A lysine flanked by two methionines, the motif where domains of this family typically carry biotin, marks the binding site on a biotin/lipoyl attachment domain-containing protein from unclassified Candidatus Arthromitus. The binder is a 90-residue minibinder with three helices.

Target sequence: MKVYRIKVNGKVYEVEVELVENKDGNLTETPNKESHVPNVIERDKSEGNGENVKAPMQGSILSIKVSKGDRVLKGDTLLVLEAMKMENEILAPVSGMVSDIFVSEGKSVNNEDVLLVIS

Starting binder: DINAEVTPEDSIQEIARKLLRAYRLMAAKTPGSLKVEFNYLVIEMLLLDDKVEKEKSKIKRRRLERELYRTLRRVLYSFIAMVEAYNAAN

The predicted pose of the binder on its target:
Amino acid sequence: MKVYRIKVNGKVYEVEVELVENKDGNLTETPNKESHVPNVIERDKSEGNGENVKAPMQGSILSIKVSKGDRVLKGDTLLVLEAMKMENEILAPVSGMVSDIFVSEGKSVNNEDVLLVIS
Amino acid sequence: DINAEVTPEDSIQEIARKLLRAYRLMAAKTPGSLKVEFNYLVIEMLLLDDKVEKEKSKIKRRRLERELYRTLRRVLYSFIAMVEAYNAAN
Repeated sequence: MKVYRIKVNGKVYEVEVELVENKDGNLTETPNKESHVPNVIERDKSEGNGENVKAPMQGSILSIKVSKGDRVLKGDTLLVLEAMKMENEILAPVSGMVSDIFVSEGKSVNNEDVLLVIS
Repeated sequence: DINAEVTPEDSIQEIARKLLRAYRLMAAKTPGSLKVEFNYLVIEMLLLDDKVEKEKSKIKRRRLERELYRTLRRVLYSFIAMVEAYNAAN
């Protein structure tokens, strides 16, 4: 089944989407844990350590929206990465202060490269 | 008036563009945790779409397509959560 929609100020929604059904009894999906931002493994290393913000994919840095010393909130845009013909905003995964920035506009980055640190 | 309507005729990239455009209009009133989740899922969806396009094995491509459409569903629900948070603020 397909469907989709959404809309917004006129509300609506719908969604559905077609699950490729093979009837092995797994109708509810469980959130997987493949590639993802590490789920808090690092919190026991708190001695001035920061959260590394890494590139989620290979691409080019189009713009950097913050400076060393800036305070950010979770969800603030840190930089824009061009990849797959799209401008991808890289958001602050936590609130804190930008302690280091390791990239500059125009630089190419690889998957998992550390872009900056929030402490 | 924010409008984000997506259909099966839209490519994955078109869906992402439409949702991100609407997201940017709502972002100021959206909790940071929802923004992070939504943006992460969109990135994952786009990566899967790229893998599907490049995969030549029919069996592997079908498996990737299943993952892609599961992720699309998660993107849509994550977006709806933001819409509900945005509407509640108004």

All structures and binding effects here are computed rather than measured. Each mutant is compared with the parent sequence, the best design so far. Residues belong to the binder unless assigned to the target.

The first mutant has arginine in place of Gly32, phenylalanine in place of Tyr40 and glutamine in place of Asn87. The original residues only graze the target, at its Lys74, Val37 and Tyr13 among others. Predicted binding is greatly diminished. No reliable complex emerges, so the cause cannot be traced.

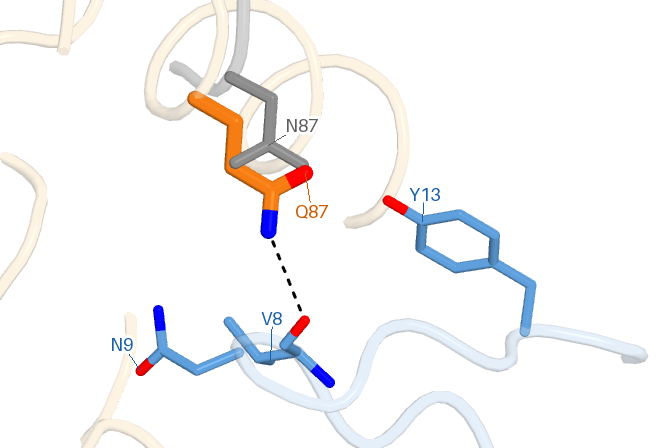
Glutamine (orange) in place of Asn87 (gray), with target Val8, Asn9 and Tyr13 (blue). Only one of the repeated predictions is pictured each time, with dashes for its possible hydrogen bonds; a bond that most other predictions lack is treated as absent in the text.

Next come tyrosine in place of Ile2, methionine in place of Arg24 and alanine in place of Leu46. Ile2 contacts target Val8 and Asn9, Arg24 pairs with target Glu89, and Leu46 lies against target Met84 and Met86. Modelled binding strength seems far lower than for the parent sequence. The binder's placement becomes uncertain; losing a charge pair and nonpolar bulk may both contribute.

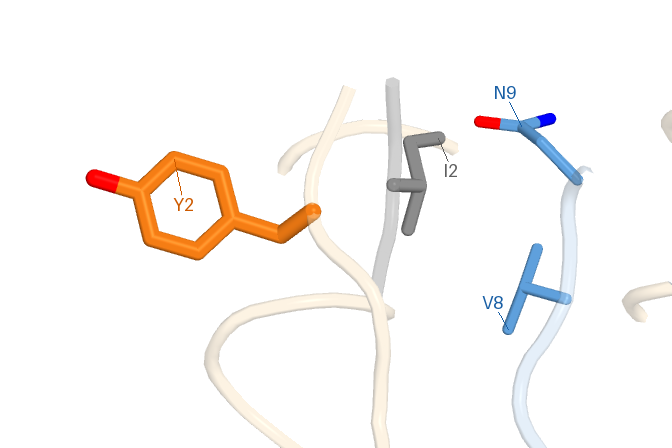
Tyrosine in place of Ile2, superimposed on the parent complex, with target Val8 and Asn9.

Serine in place of Ala89 alters a helix 3 position with no lasting target contact. For predicted binding, it is neutral. Serine likewise makes no contact, which probably explains the tolerance.

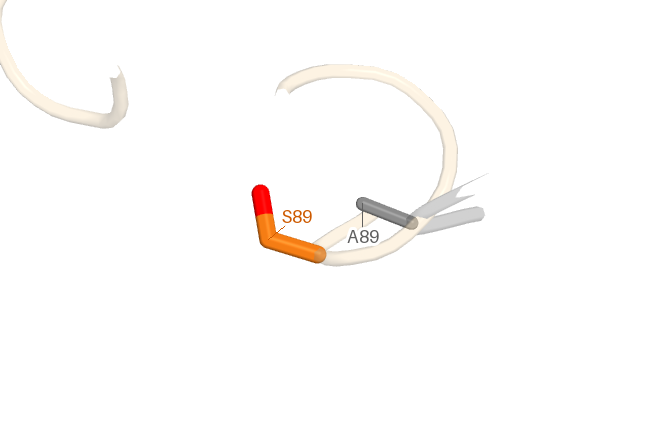
Serine in place of Ala89, with no target residue nearby.

Another mutant has serine in place of Pro8, alanine in place of Ile43 and phenylalanine in place of Leu72. Pro8 and Leu72 both touch target Tyr4, while Ile43 covers target Pro56 and Met57. The combination is predicted to yield a much looser binder. No dependable arrangement is found, perhaps because two side chains shrink and one grows at closely fitted positions.

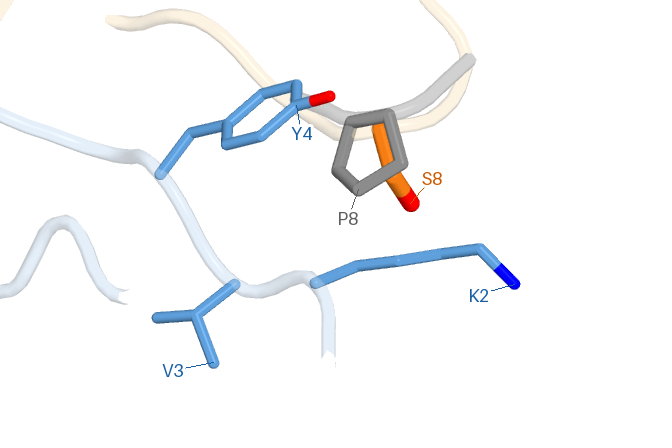
Serine in place of Pro8, superimposed on the parent complex, with target Lys2, Val3 and Tyr4.

Asparagine in place of Arg24 comes with tyrosine in place of Val36 and threonine in place of Phe79. Arg24 pairs with target Glu89, Val36 meets target Lys74 and Leu91, and Phe79 spans target Ile6 and Val8. Computed binding is diminished. Tyr36 additionally reaches target Ala92 and Pro93, but the lost salt bridge and Thr79's failure to cover target Val8 may outweigh this.

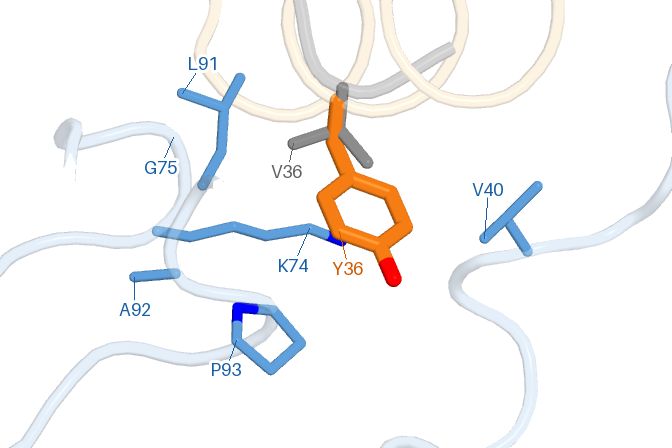
Tyrosine in place of Val36, with target Lys74, Leu91, Ala92 and Pro93.

The next mutant has leucine in place of Met26, phenylalanine in place of Leu47 and isoleucine in place of Tyr86. Leu47 rests on target Met84, while Met26 and Tyr86 brush target Val8 and Asn9. Predicted binding seems weaker than for the parent sequence. Phe47 retains target Met84, and Asp50 joins it there, but both light contacts vanish. No clear cause stands out.

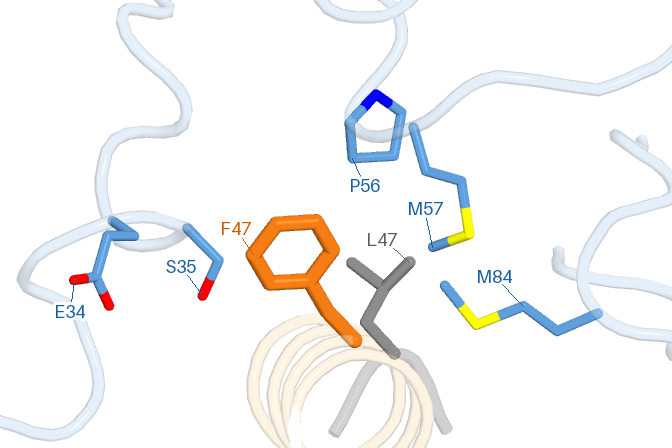
Phenylalanine in place of Leu47, with target Pro56, Met57 and Met84.

Glutamate in place of Arg73 accompanies aspartate in place of Asn87. Arg73 touches target Val17 and hydrogen-bonds to the backbone of target Glu16; Asn87 is peripheral. The pair is neutral for modelled binding. Glu73 keeps the valine contact, and new salt bridges from Asp87 and Glu84 to target Lys11 may offset the lost hydrogen bond.

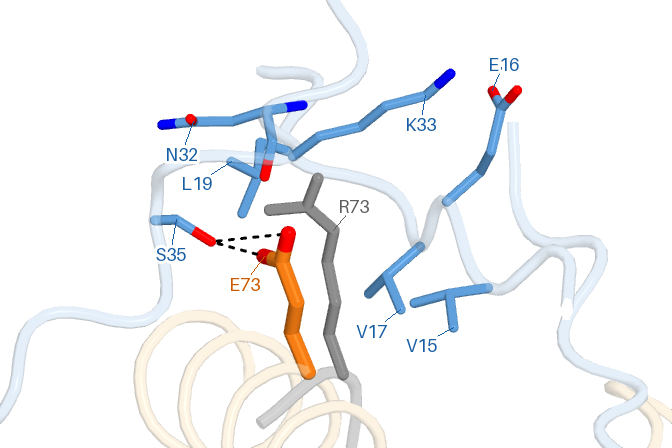
Glutamate in place of Arg73, with target Val15, Glu16 and Val17.

Still on the starting sequence, arginine in place of Tyr23 changes a helix 1 residue that skims target Glu89 and Leu91. This yields a tighter predicted binder, which becomes the parent sequence. Arg23 forms a salt bridge with target Glu89, and Asn39 gains a hydrogen bond to that residue's backbone. A long, positive side chain probably suits this acidic spot.

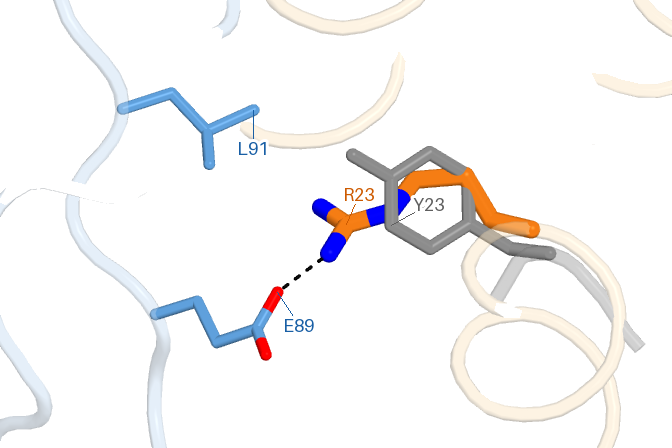
Arginine in place of Tyr23, with target Glu89 and Leu91.

The following mutant has arginine in place of Leu20, tyrosine in place of Arg23 and glutamate in place of Arg73. Leu20 grazes target Met86, Arg23 pairs with target Glu89, and Arg73 touches target Val17. Predicted binding is enhanced, and all three substitutions carry forward. Arg20 hydrogen-bonds to target Asn88 and Glu73 keeps the valine contact, while positions 23 and 24 both lose their salt bridges. Arg20 plausibly helps by reaching a polar strand with which leucine's side chain cannot hydrogen-bond, but its effect is not isolated.

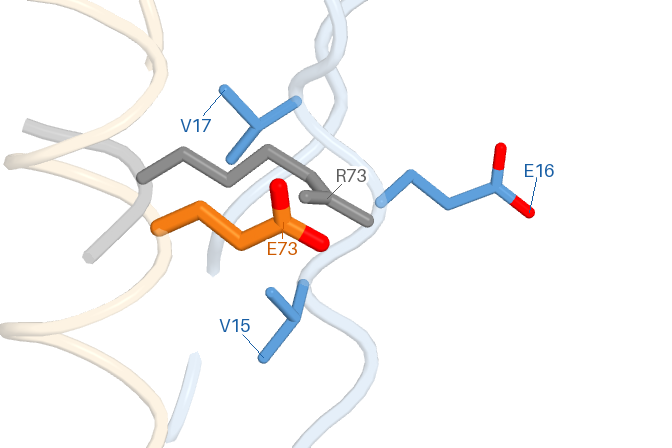
Glutamate in place of Arg73, beside target Val15, Glu16 and Val17.

Aspartate in place of Asn87, which lightly touches target Val8, Asn9 and Tyr13, now appears alone. Computed binding strength seems level with the parent sequence. Asp87 pairs with target Lys11, but an exposed salt bridge may barely repay the cost of displacing water.

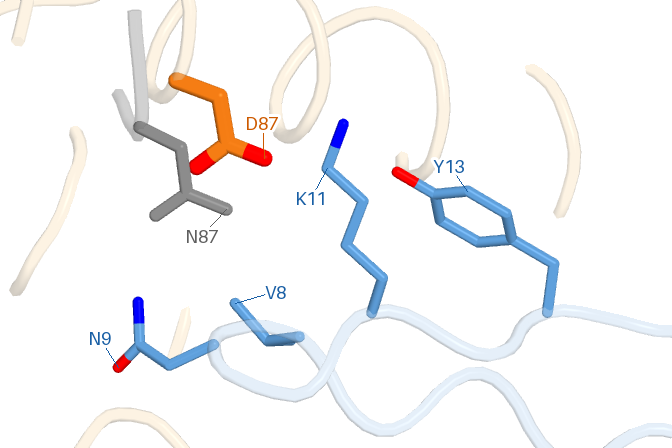
Aspartate in place of Asn87, with target Val8, Asn9, Lys11 and Tyr13.

Aspartate in place of Asn87 is then combined with methionine in place of Glu65, which has no persistent target partner. The predicted effect is neutral. Asp87 now only brushes target Lys11, suggesting a fragile salt bridge, and Met65 finds no partner.

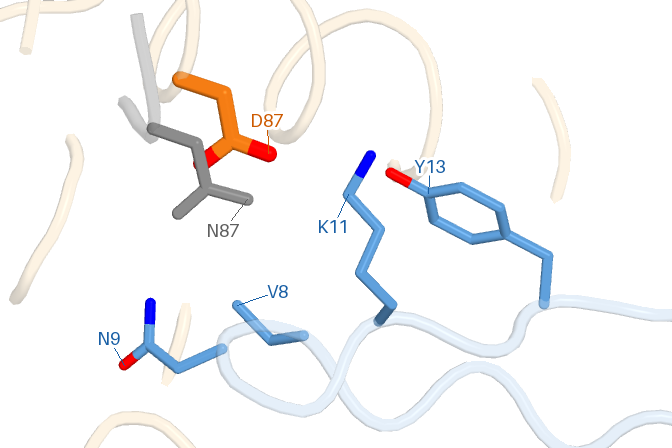
Aspartate in place of Asn87, near target Val8, Asn9, Lys11 and Tyr13.

Methionine in place of Glu65 and serine in place of Ala89 change two residues without stable target contacts. They yield a binder predicted to match the parent sequence. Met65 here reaches target Val20, apparently too marginal a contact to matter.

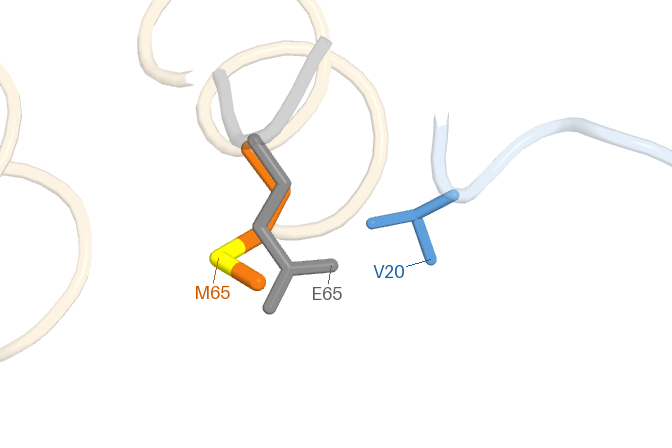
Methionine in place of Glu65, with target Val20.

Next are phenylalanine in place of Ala4, leucine in place of Ala16 and phenylalanine in place of Tyr69. Ala4 pairs backbone to backbone with target Lys7, Ala16 grazes target Met86, and Tyr69 rests on target Val17. Modelled binding is sharply diminished. Phe4 gains target Ile6 and Val8, Leu16 presses on target Met86, and Phe69 keeps its partner. However, Phe79 loses target Val8, Leu46 loses target Met84, and Ile2 loses a hydrogen bond to target Asn9. The added bulk may displace established contacts.

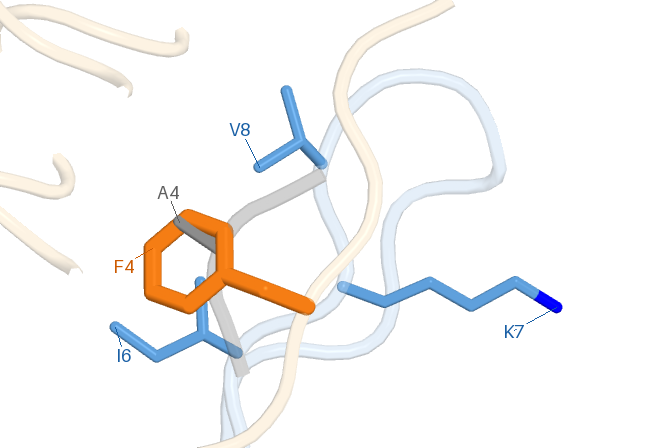
Phenylalanine in place of Ala4, with target Ile6, Lys7 and Val8.

Serine in place of Ala89, still clear of the target, recurs alone. Predicted affinity seems level with the parent sequence. Serine again makes no lasting contact, consistent with a position outside the interface.

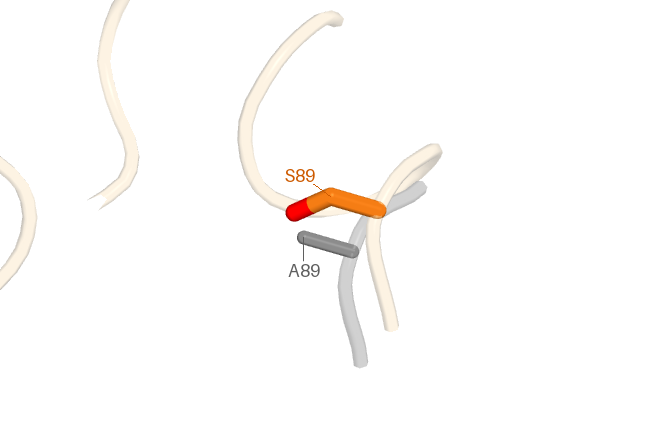
Serine in place of Ala89, with no target residue close enough to show.

Isoleucine in place of Thr30, in a loop, accompanies asparagine in place of Tyr40, in helix 2. Neither original residue holds a target contact. For predicted binding the pair is beneficial, and both enter the parent sequence. Neither new residue steadily touches the target, so the contacts leave the gain unexplained.

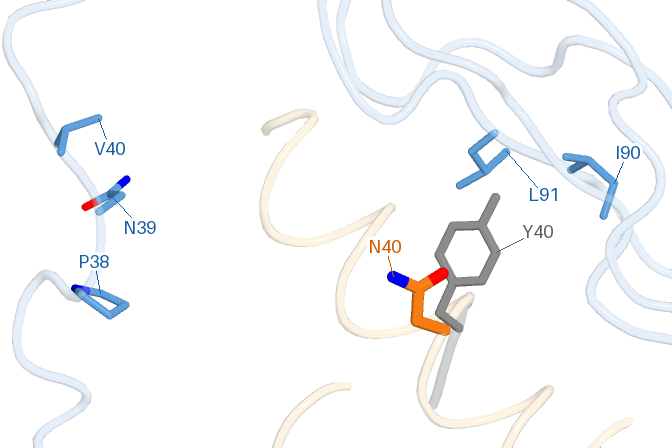
Asparagine in place of Tyr40, with target Pro38, Asn39, Val40, Ile90 and Leu91.

Isoleucine in place of Thr7 alters a loop residue that skims target Val3 and Tyr4. It yields a binder computed to be equivalent to the parent sequence. Isoleucine touches them just as lightly, so probably buries little extra surface.

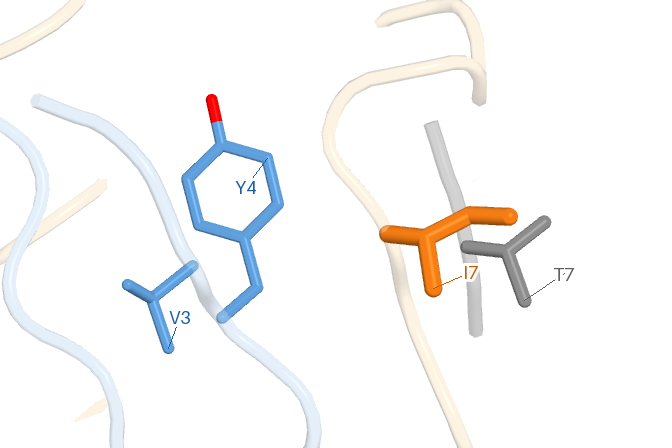
Isoleucine in place of Thr7, with target Val3 and Tyr4.

Leucine in place of Val36 lengthens a side chain lying against target Lys74. The substitution is neutral for predicted binding. Leu36 adds target Leu91 and Pro93 while Lys35 loses target Gly75, possibly an even exchange.

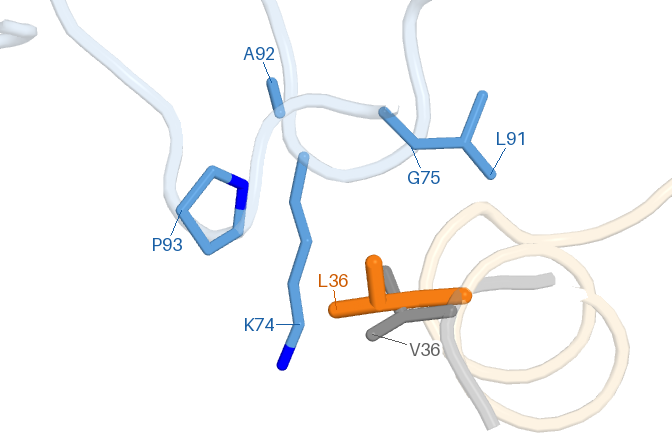
Leucine in place of Val36, with target Lys74, Gly75, Leu91 and Pro93.

The best design overall carries Arg20, Ile30, Asn40 and Glu73. Its interface is confidently modelled, and it is predicted to bind far better than the starting binder.

Final sequence: DINAEVTPEDSIQEIARKLRRAYRLMAAKIPGSLKVEFNNLVIEMLLLDDKVEKEKSKIKRRRLERELYRTLERVLYSFIAMVEAYNAAN

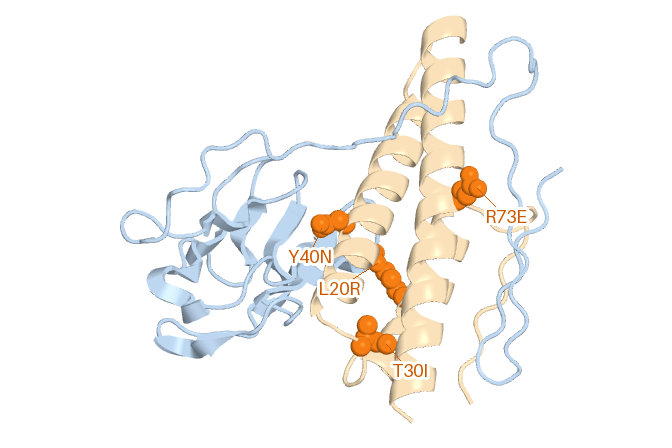
The final complex, with the target pale blue, the binder pale orange and side chains that differ from the start as orange spheres.

The predictions favor a binder whose N-terminal segment pairs its backbone with target Arg5 and Lys7, with nonpolar side chains covering the surface alongside. Pro8, Ile15, Leu72 and Leu76 surround target Tyr4, while Phe79, Ile80 and Val83 cover target Ile6, Val8 and Tyr13. On helix 2, aliphatic Ile43, Leu46 and Leu47 meet target Pro56, Met57, Met84 and Met86. The polar target strand from Glu87 to Glu89 appears to suit a helix 1 arginine, at position 23 or, in the best design, position 20, supported by Asn39. Ile30 and Asn40 are favored together for reasons unknown.

Extra peripheral contacts from positions 36, 65 and 87 bring no evident predicted gain. The predictions also argue against shrinking Ile43, Leu46 or Phe79 and against enlarging Ala4 or Ala16, although each of these cautions rests on a mutant with several substitutions.